The target is PraB, the protein activator of alkane oxidation from Pseudomonas.

Target sequence: MKSFKTLVSLSALVVCMGAASMANAYSFNPKVTGGTPFSGTGTLVAKSPTSNNLNVTCSLSVTGSIDAAGNASILTAATTGGGLCALPTITGLPWPVVPTGLSTVRVDNVGYNLPAVFPFPKSTCGLTSINGSFTPGASASLGFTNQALAGSCTITSLTITTSGATITITNP

Starting minibinder sequence: NPHSEAIAEAIRILERRLSSVRFPLKLLDQMAKDNGADREDIRRMRRFLRSIERALERAIERLRQQQ

Modelled complex:
């Protein structure tokens, strides 16, 4: 019968992984039981195959929440403005909003689809993570510049100014 | 009159196509505002779509004169 000596090694790996995880976890405030809702408005400038790789400027509205552990998500998003701004179907929601530093964030699963508009083809943008800046406060803001999305799409500029909560990032 | 009904159906088909050309013409106007009115690629595409628009308008007018 062969003795199996790997059990001790597995216990040591678990301890090491636990310590490393604690050292790198930025989180949002507030951290309230039941969560903290927020809303946001802003401007999206984007390119896609459907816009012939030209910039289109739309207004953006979002809603989201921060849970009791300080994890944030965008729950709804909608674009308004000119004709191309009425066409997108937003995909990948909810979008996790992950603090990556005291003034930096990543938004995961960002996506949207545009139908074909002759002679321009349909667009399937994302799902892709985008990285940007964060300014804390009662009107906390997110900013993204030149973020590439899957599907030959580009977010040239995205700004979101939030309301409904004072939002900050806490150090690990 | 079967002849008259066939002409009316042809007009309806062309009118739907005309709407499908006029929508992207409006989108090109938005793109010109957002990227600059003097872009050659926008001007070229607008000329293309307007030529199709005019051809459809002429075809519809000829059919209406046959009713």
């Amino acid at each position: 019968m062969k003795s199996f000596k790997t059990l001790v090694s597995l216990s040591a790996l678990v301890v090491c992984m636990g310590a490393a995880s604690m050292a790198n976890a930025y989180s949002f405030n507030p951290k309230v039981t039941g969560g903290t809702p927020f809303s946001g408005t802003g401007t999206l400038v984007a390119k896609s195959p459907t816009s012939n790789n030209l910039n289109v400027t739309c207004s953006l509205s979002v809603t989201g929440s921060i849970d009791a552990a300080g994890n944030a998500s965008i729950l709804t998003a909608a674009t308004t403005g000119g004709g191309l701004c009425a066409l997108p179907t937003i995909t990948g929601l909810p979008w996790p909003v992950v603090p990556t530093g005291l003034s930096t964030v990543r938004v995961d699963n960002v996506g949207y689809n545009l139908p074909a508009v002759f002679p321009f083809p349909k667009s399937t943008c994302g799902l892709t993570s985008i990285n940007g800046s964060f300014t804390p406060g009662a009107s906390a803001s997110l900013g993204f510049t030149n973020q590439a999305l899957a599907g030959s799409c580009t977010i040239t500029s995205l700004t979101i100014t939030t309301s409904g909560a004072t939002i900050t990032i806490t150090n690990p | 009159n079967p002849h008259s009904e066939a002409i009316a159906e042809a007009i309806r088909i062309l009118e739907r196509r005309l709407s499908s050309v006029r929508f992207p013409l409006k989108l090109l106007d938005q793109m010109a505002k957002d990227n600059g009115a003097d872009r050659e690629d926008i001007r070229r595409m607008r000329r293309f779509l307007r030529s199709i628009e005019r051809a459809l308008e002429r075809a519809i007018e000829r059919l209406r004169q046959q009713q």

All structures and binding effects described here are predicted by computation, and none has been measured.

Will the target be bound less tightly after the binder mutations Phe23Lys, Gln30Asn and Ile52Met?

Prediction: Yes, less tightly. The mutations add a charge and shorten an amide in the first helix, and put a flexible side chain in the second. Neither the starting design nor this mutant settles into a reliable position on PraB, so contacts cannot explain the difference. The starting design remains the current lead.

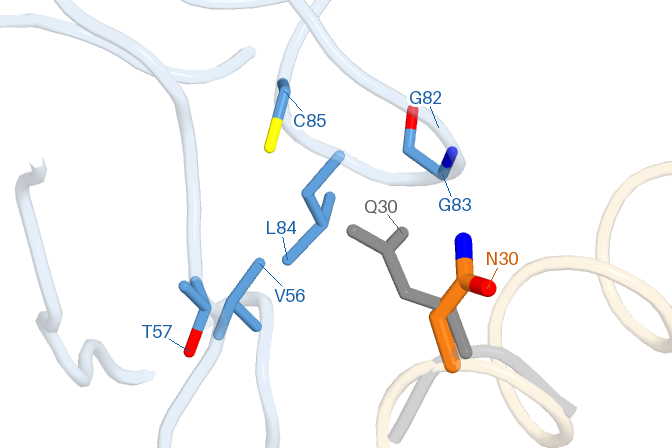
Gln30Asn near target Val56, Thr57 and Gly83, with the old side chain in gray, the new one in orange and target residues in blue. Here and below, any dashes link polar atoms that lie close in one sampled model; only those that persist from model to model count as bonds in the text.

Briefly, what does Phe23Trp do to binding?

Prediction: It impairs it. Tryptophan keeps this first-helix position aromatic but makes it bulkier. The model cannot place the binder with confidence before or after, so the cause is unclear, and Phe23 stays.

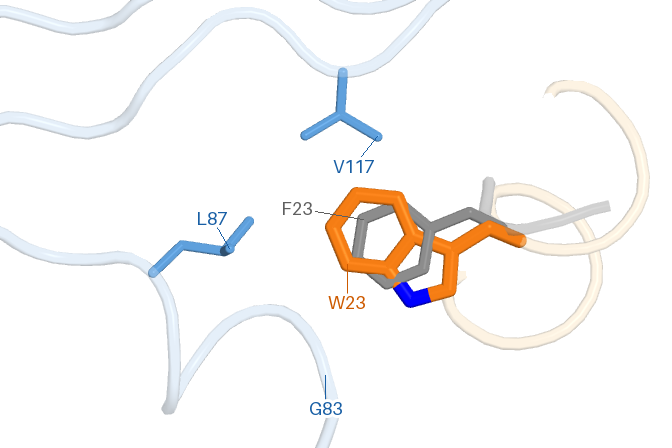
Phe23Trp with target Gly83, Leu87 and Val117.

Does the Met45Thr mutant at least match the starting design in binding?

Prediction: It matches and far exceeds it. A well-defined complex now appears, in which Thr45, on the binder's second helix, hydrogen-bonds to target Asn52 and packs against that residue, Leu54 and Phe120. Threonine probably suits this partly polar, partly greasy spot because it offers both a hydroxyl and a methyl group on a short side chain. This mutant becomes the current lead.

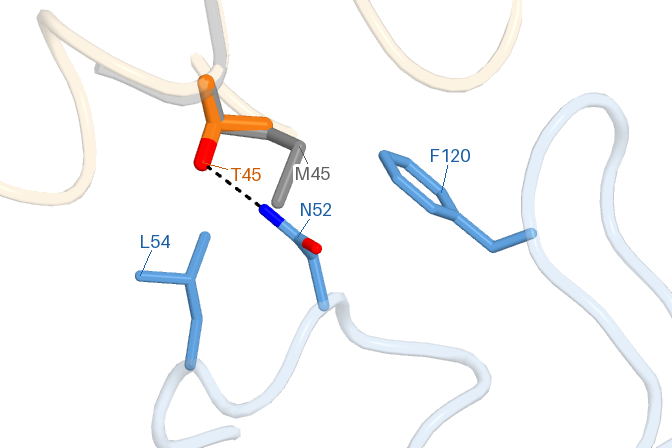
Met45Thr with target Asn52, Leu54 and Phe120, the old binder overlaid on the new pose.

Is the Arg17Tyr mutant likely to gain or lose affinity for the target?

Prediction: Likely to lose a great deal. In the current lead, Arg17 on the first helix lies against target Phe118, and with tyrosine there the binder has no dependable placement. Tyrosine can generally pack on another ring, so the contacts offer no clear reason for the loss in this sequence. The mutation is set aside.

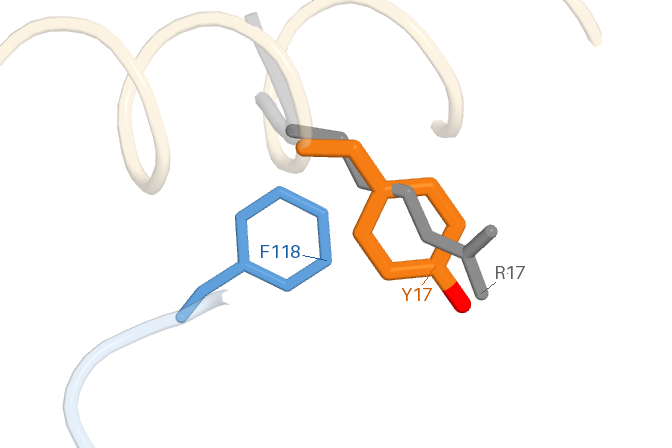
Arg17Tyr with target Phe118, the mutant overlaid on the earlier design's pose.

Is the Leu49Phe mutant a stronger binder?

Prediction: No, it is a much weaker one. Leu49, on the binder's second helix, nestles against Pro119 and Phe120 in a target loop, and the defined complex disappears with phenylalanine. Both side chains are hydrophobic, which suggests that the larger, flat ring is the wrong shape for the space. Leu49 is kept.

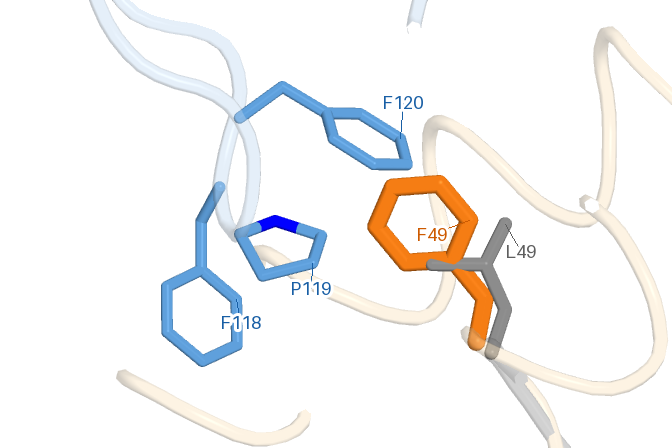
Leu49Phe with target Phe118, Pro119 and Phe120, the mutant overlaid on the earlier design's pose.

Hypothetically, would Leu28Phe, Asp41Ser, Leu49Arg and Ile52Leu together make this binder worse or better?

Prediction: Far worse. In the current lead, Leu28 and Asp41 only graze target Leu54, while Leu49 rests on target Pro119 and Phe120, and Ile52 on Phe118 and Pro119. The mutant cannot be placed reliably. A charged arginine facing that nonpolar loop is a plausible cause, though the mutations are not tested separately. None is retained.

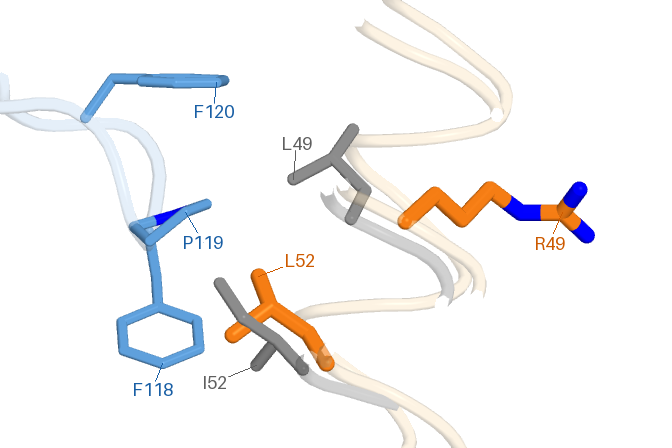
Leu49Arg and Ile52Leu with target Phe118, Pro119 and Phe120, the mutant overlaid on the earlier design's pose.

Will the target be held less tightly after Phe48Tyr?

Prediction: Yes, less tightly. Either ring at this second-helix position packs against target Pro119 and Phe120, but in the mutant the binder's Thr45 no longer reaches Phe120. The added hydroxyl may shift the local fit unfavorably in this particular sequence. The current lead is unchanged.

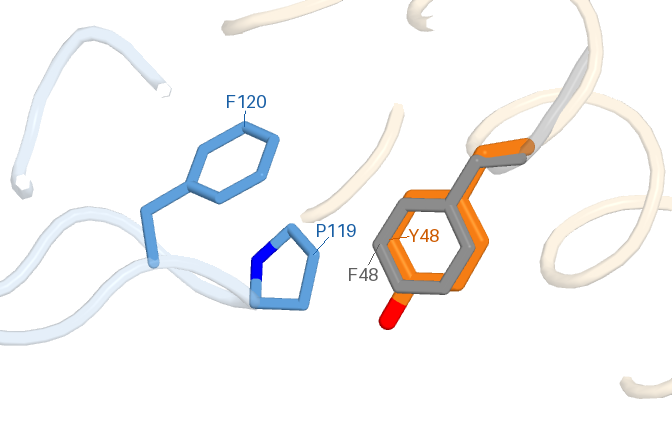
Phe48Tyr with target Pro119 and Phe120.

In short, how does Leu49Ser affect binding?

Prediction: It impairs it severely. Small, polar serine replaces the leucine that covers target Pro119 and Phe120, and no convincing complex remains. Together with the phenylalanine result, this suggests that position 49 needs a nonpolar side chain of about leucine's size and shape. Leucine stays.

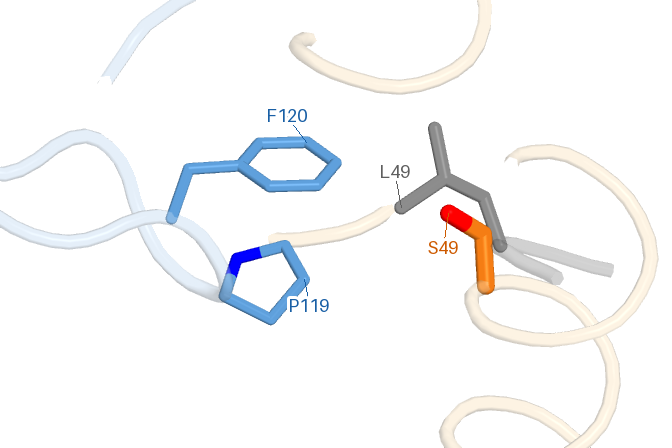
Leu49Ser with target Pro119 and Phe120.

Is binding preserved in the mutant carrying Val21Thr, Asn35His and Ile52Val?

Prediction: Preserved and improved. On the first helix, Thr21 packs against target Phe118 as the similarly shaped valine does. On the second, the smaller Val52 keeps Phe118 but gives up isoleucine's contact with Pro119. Position 35, in the loop between the helices, has no lasting contact with the target as either residue. These contacts do not explain the gain, which belongs to the set as a whole. All three mutations enter the current lead.

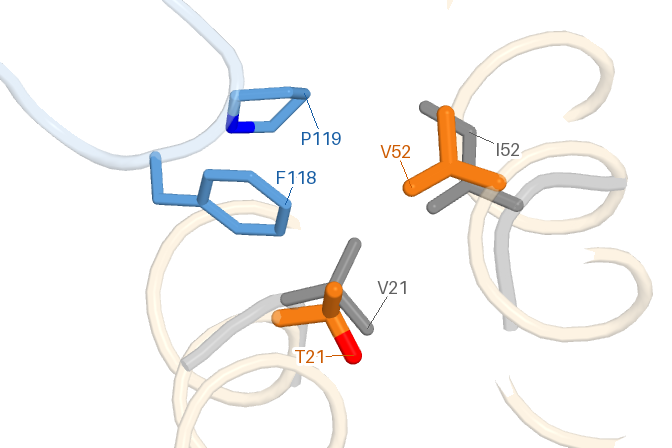
Ile52Val and Val21Thr with target Phe118 and Pro119.

Should Arg17Leu, Ser20Glu and Gln30Met together be expected to raise or lower affinity?

Prediction: They are likely to lower it sharply. All three sit on the first helix, where Arg17 packs on target Phe118, Ser20 brushes the same ring and Gln30 lightly touches target Gly83. The mutant has no trustworthy binding position. Losing arginine's reach or putting a negative charge beside Phe118 could be responsible, but the effects cannot be separated. The set is dropped.

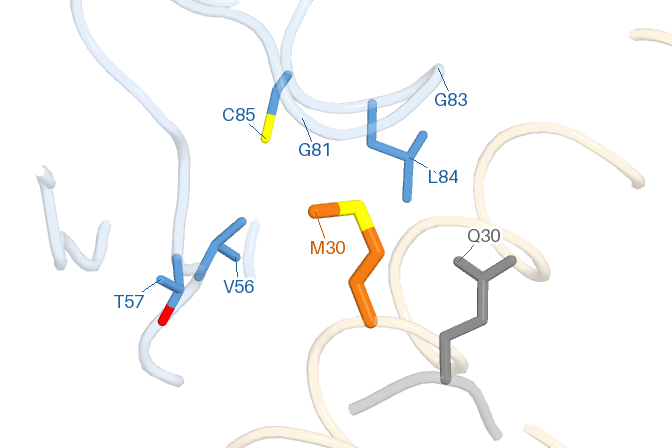
Gln30Met with target Val56, Thr57, Gly83 and Leu84.

Do Arg17Tyr, Gly36Pro, Asp41Glu and Phe48Tyr together make a stronger binder?

Prediction: Yes, a stronger one. Tyr17 takes over arginine's packing on target Phe118, and Tyr48 stays on target Pro119 and Phe120. Glu41 skims target Leu54 as aspartate does, and position 36 still has no steady contact. The new interactions come from the binder's His35, which now packs against target Val45 and Asn55 and hydrogen-bonds to Thr57.

Proline at the start of the second helix may stiffen the turn and position the histidine, though no mutant isolates this. Each tyrosine mutation is unfavorable alone in an earlier lead, so their effects may depend on the surrounding sequence, or the other changes may outweigh them. All four pass into the current lead.

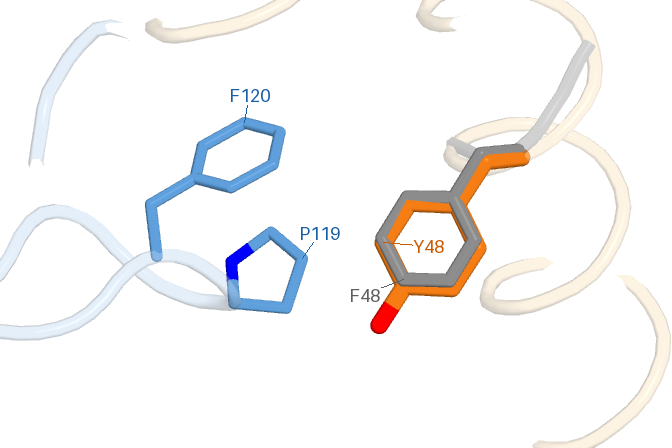
Phe48Tyr with target Pro119 and Phe120.

Would Leu49Phe, made in this updated sequence, leave the binder worse or better?

Prediction: Much worse. Leucine's packing against target Pro119 and Phe120 again gives way to an uncertain complex. The same result in two backgrounds strengthens the inference that the ring fits poorly here, and Leu49 remains.

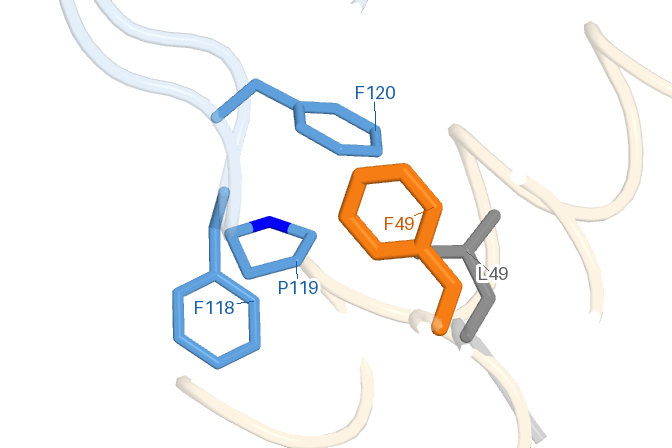
Leu49Phe beside target Phe118, Pro119 and Phe120, the mutant overlaid on the earlier design's pose.

Will the binder grip the target less tightly after His35Val?

Prediction: Yes, far less tightly. His35 reaches from the binder's loop to target Val45 and Asn55 and forms a hydrogen bond with Thr57, on a strand. Valine makes only glancing contact with Asn55 and Thr57. It is shorter and its side chain cannot hydrogen-bond, which probably accounts for the loss. The current lead keeps His35.

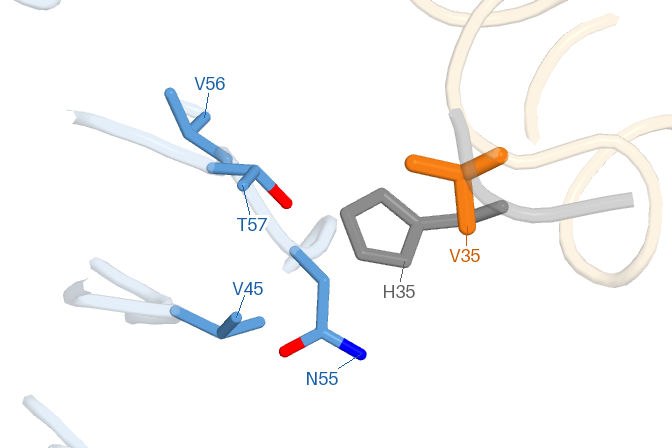
His35Val with target Val45, Asn55, Val56 and Thr57.

Briefly, what is the effect of Asp38Glu on binding?

Prediction: It impairs it greatly. Asp38, early in the second helix, hydrogen-bonds to target Asn55. Glutamate keeps that bond, adds one to the Asn55 backbone and packs on Leu54 and Asn55. The binder's Phe23 also gains contact with target Leu84, and its Met31 with target Val56.

However, the binder's His35 loses target Val45, and its Thr45 loses target Leu54. The longer side chain may nudge these residues out of place, although the contacts alone hardly explain so large a drop. Added contacts need not make a better design, and Asp38 stays.

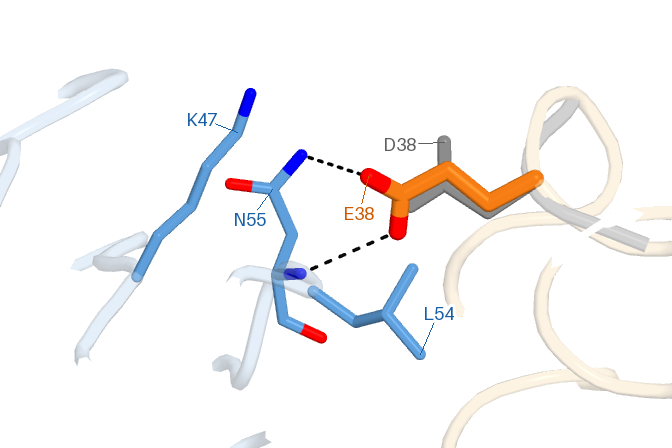
Asp38Glu with target Lys47, Leu54 and Asn55.

Does binding hold up with Tyr17Gln, Tyr48Phe, Val52Lys and Leu56Ile?

Prediction: No, it is heavily reduced. In the current lead, Tyr17, Val52 and Leu56 all gather around target Phe118, while Tyr48 lies on target Pro119 and Phe120. With the mutations, the model finds no consistent arrangement. Polar glutamine and charged lysine may be poor partners for the Phe118 ring, but no single change can be blamed. None is carried forward.

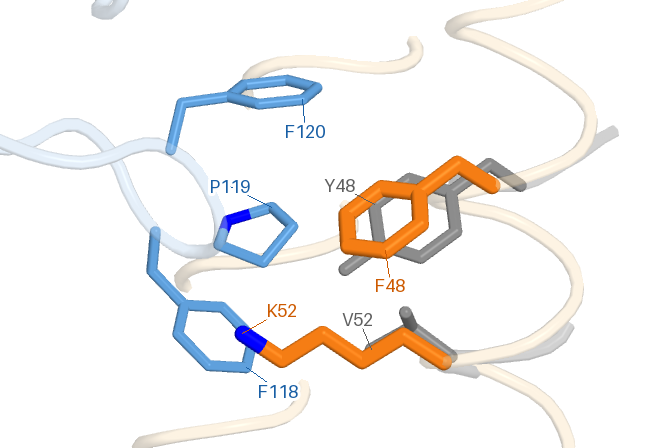
Tyr48Phe and Val52Lys with target Phe118, Pro119 and Phe120, the mutant overlaid on the earlier design's pose.

Is the Pro24Leu mutant likely to gain or lose affinity?

Prediction: Likely to gain it. Leucine packs against target Val117 and Phe120, as proline does from the same place on the first helix. Nearby, the binder's Ser20 gains a hydrogen bond to the backbone of target Phe118 and its Phe23 meets target Leu84, while its Thr21 and Leu56 slip off Phe118. Proline interrupts a helix's backbone hydrogen bonding, so leucine may let this helix sit more regularly while still offering a nonpolar surface. This mutant becomes the current lead.

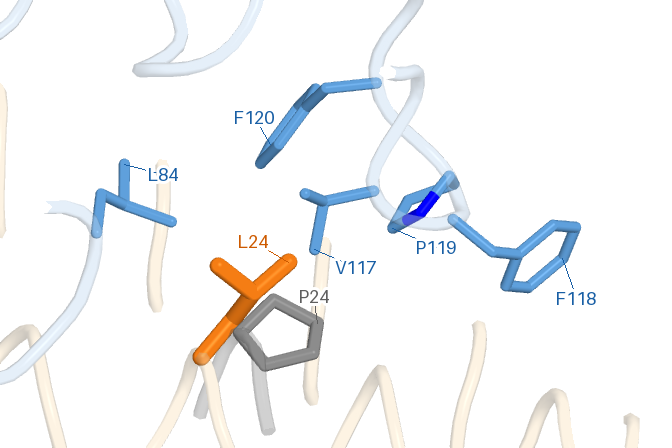
Pro24Leu with target Leu84, Val117, Phe118, Pro119 and Phe120.

Does Gln65Arg give a stronger binder?

Prediction: No, it binds about as well. Position 65 is near the far end of the second helix, and neither side chain stays in touch with the target, which probably explains why the added charge matters so little. The current lead keeps Gln65.

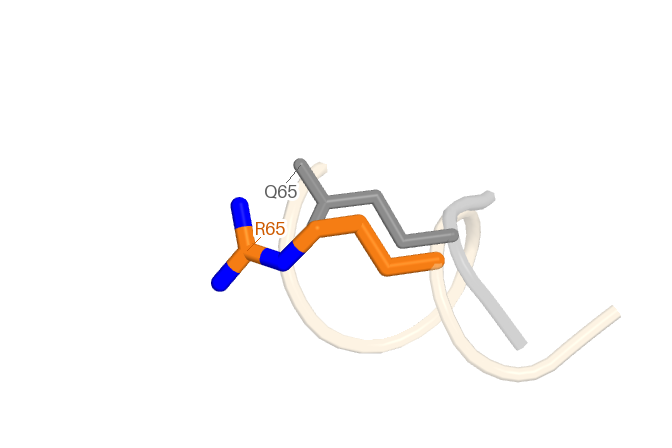
Gln65Arg, with no target residue close enough to be drawn.

Hypothetically, would Ser20Gly, Leu28Val, Ala37Gly and Glu57Ile make the binder worse or better?

Prediction: Far worse. In the current lead, Ser20 packs on target Phe118 and hydrogen-bonds to its backbone, Leu28 just reaches target Leu54, and Ala37 and Glu57 have no regular target partner. The mutant has no well-defined place on PraB. Glycine removes the serine hydroxyl and tends to loosen helices, so both glycines are suspects, though neither is tested alone. The set is not adopted.

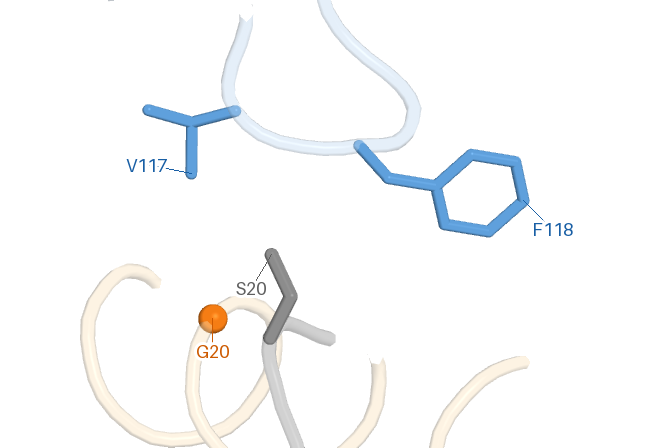
Ser20Gly with target Val117 and Phe118.

The best design overall is the lead produced by Pro24Leu, which also carries Arg17Tyr, Val21Thr, Asn35His, Gly36Pro, Asp41Glu, Met45Thr, Phe48Tyr and Ile52Val. It is predicted to bind far better than the starting design, with a confidently modelled interface.

Final sequence: NPHSEAIAEAIRILERYLSSTRFLLKLLDQMAKDHPADREEIRRTRRYLRSVERALERAIERLRQQQ

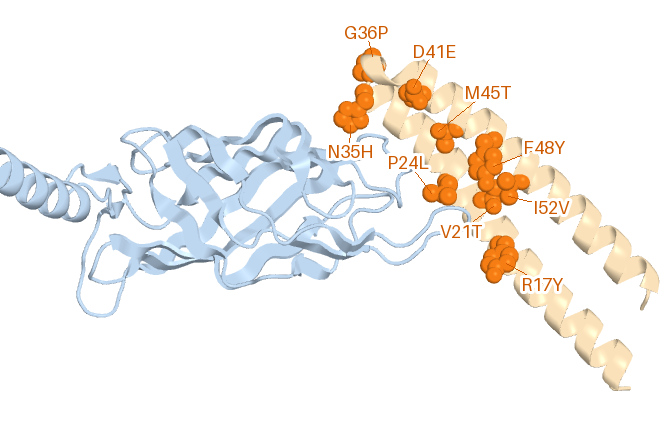
The whole final complex, with the target in pale blue, the binder in pale orange and side chains that differ from the start as orange spheres.

What does PraB want from a binder?

The predictions favor covering the target's nonpolar loop from Val117 to Phe120 with both helices. The binder's Tyr17 and Val52 meet target Phe118, Leu24 meets Val117 and Phe120, and Tyr48 and Leu49 meet Pro119 and Phe120. Position 49 prefers leucine to both a larger ring and a small polar residue, and position 24 prefers leucine to proline. Tyrosine at 17 and 48 is supported only in combination with other changes. Further nonpolar packing comes from the binder's Phe23 and Leu27 on target Gly83 and Leu84, and from its Met31 and Ile42 on target Leu54.

Around this packing, the predictions favor polar side chains of the right reach: threonine at binder position 45 for target Asn52, histidine at 35 for Thr57, aspartate at 38 for Asn55, and serine at 20 for the Phe118 backbone. They disfavor methionine at 45, valine at 35 and the longer glutamate at 38. With less certainty, since the evidence comes from combined mutations, they also argue against introducing charges at 20, 49 or 52, or glycines into the helices.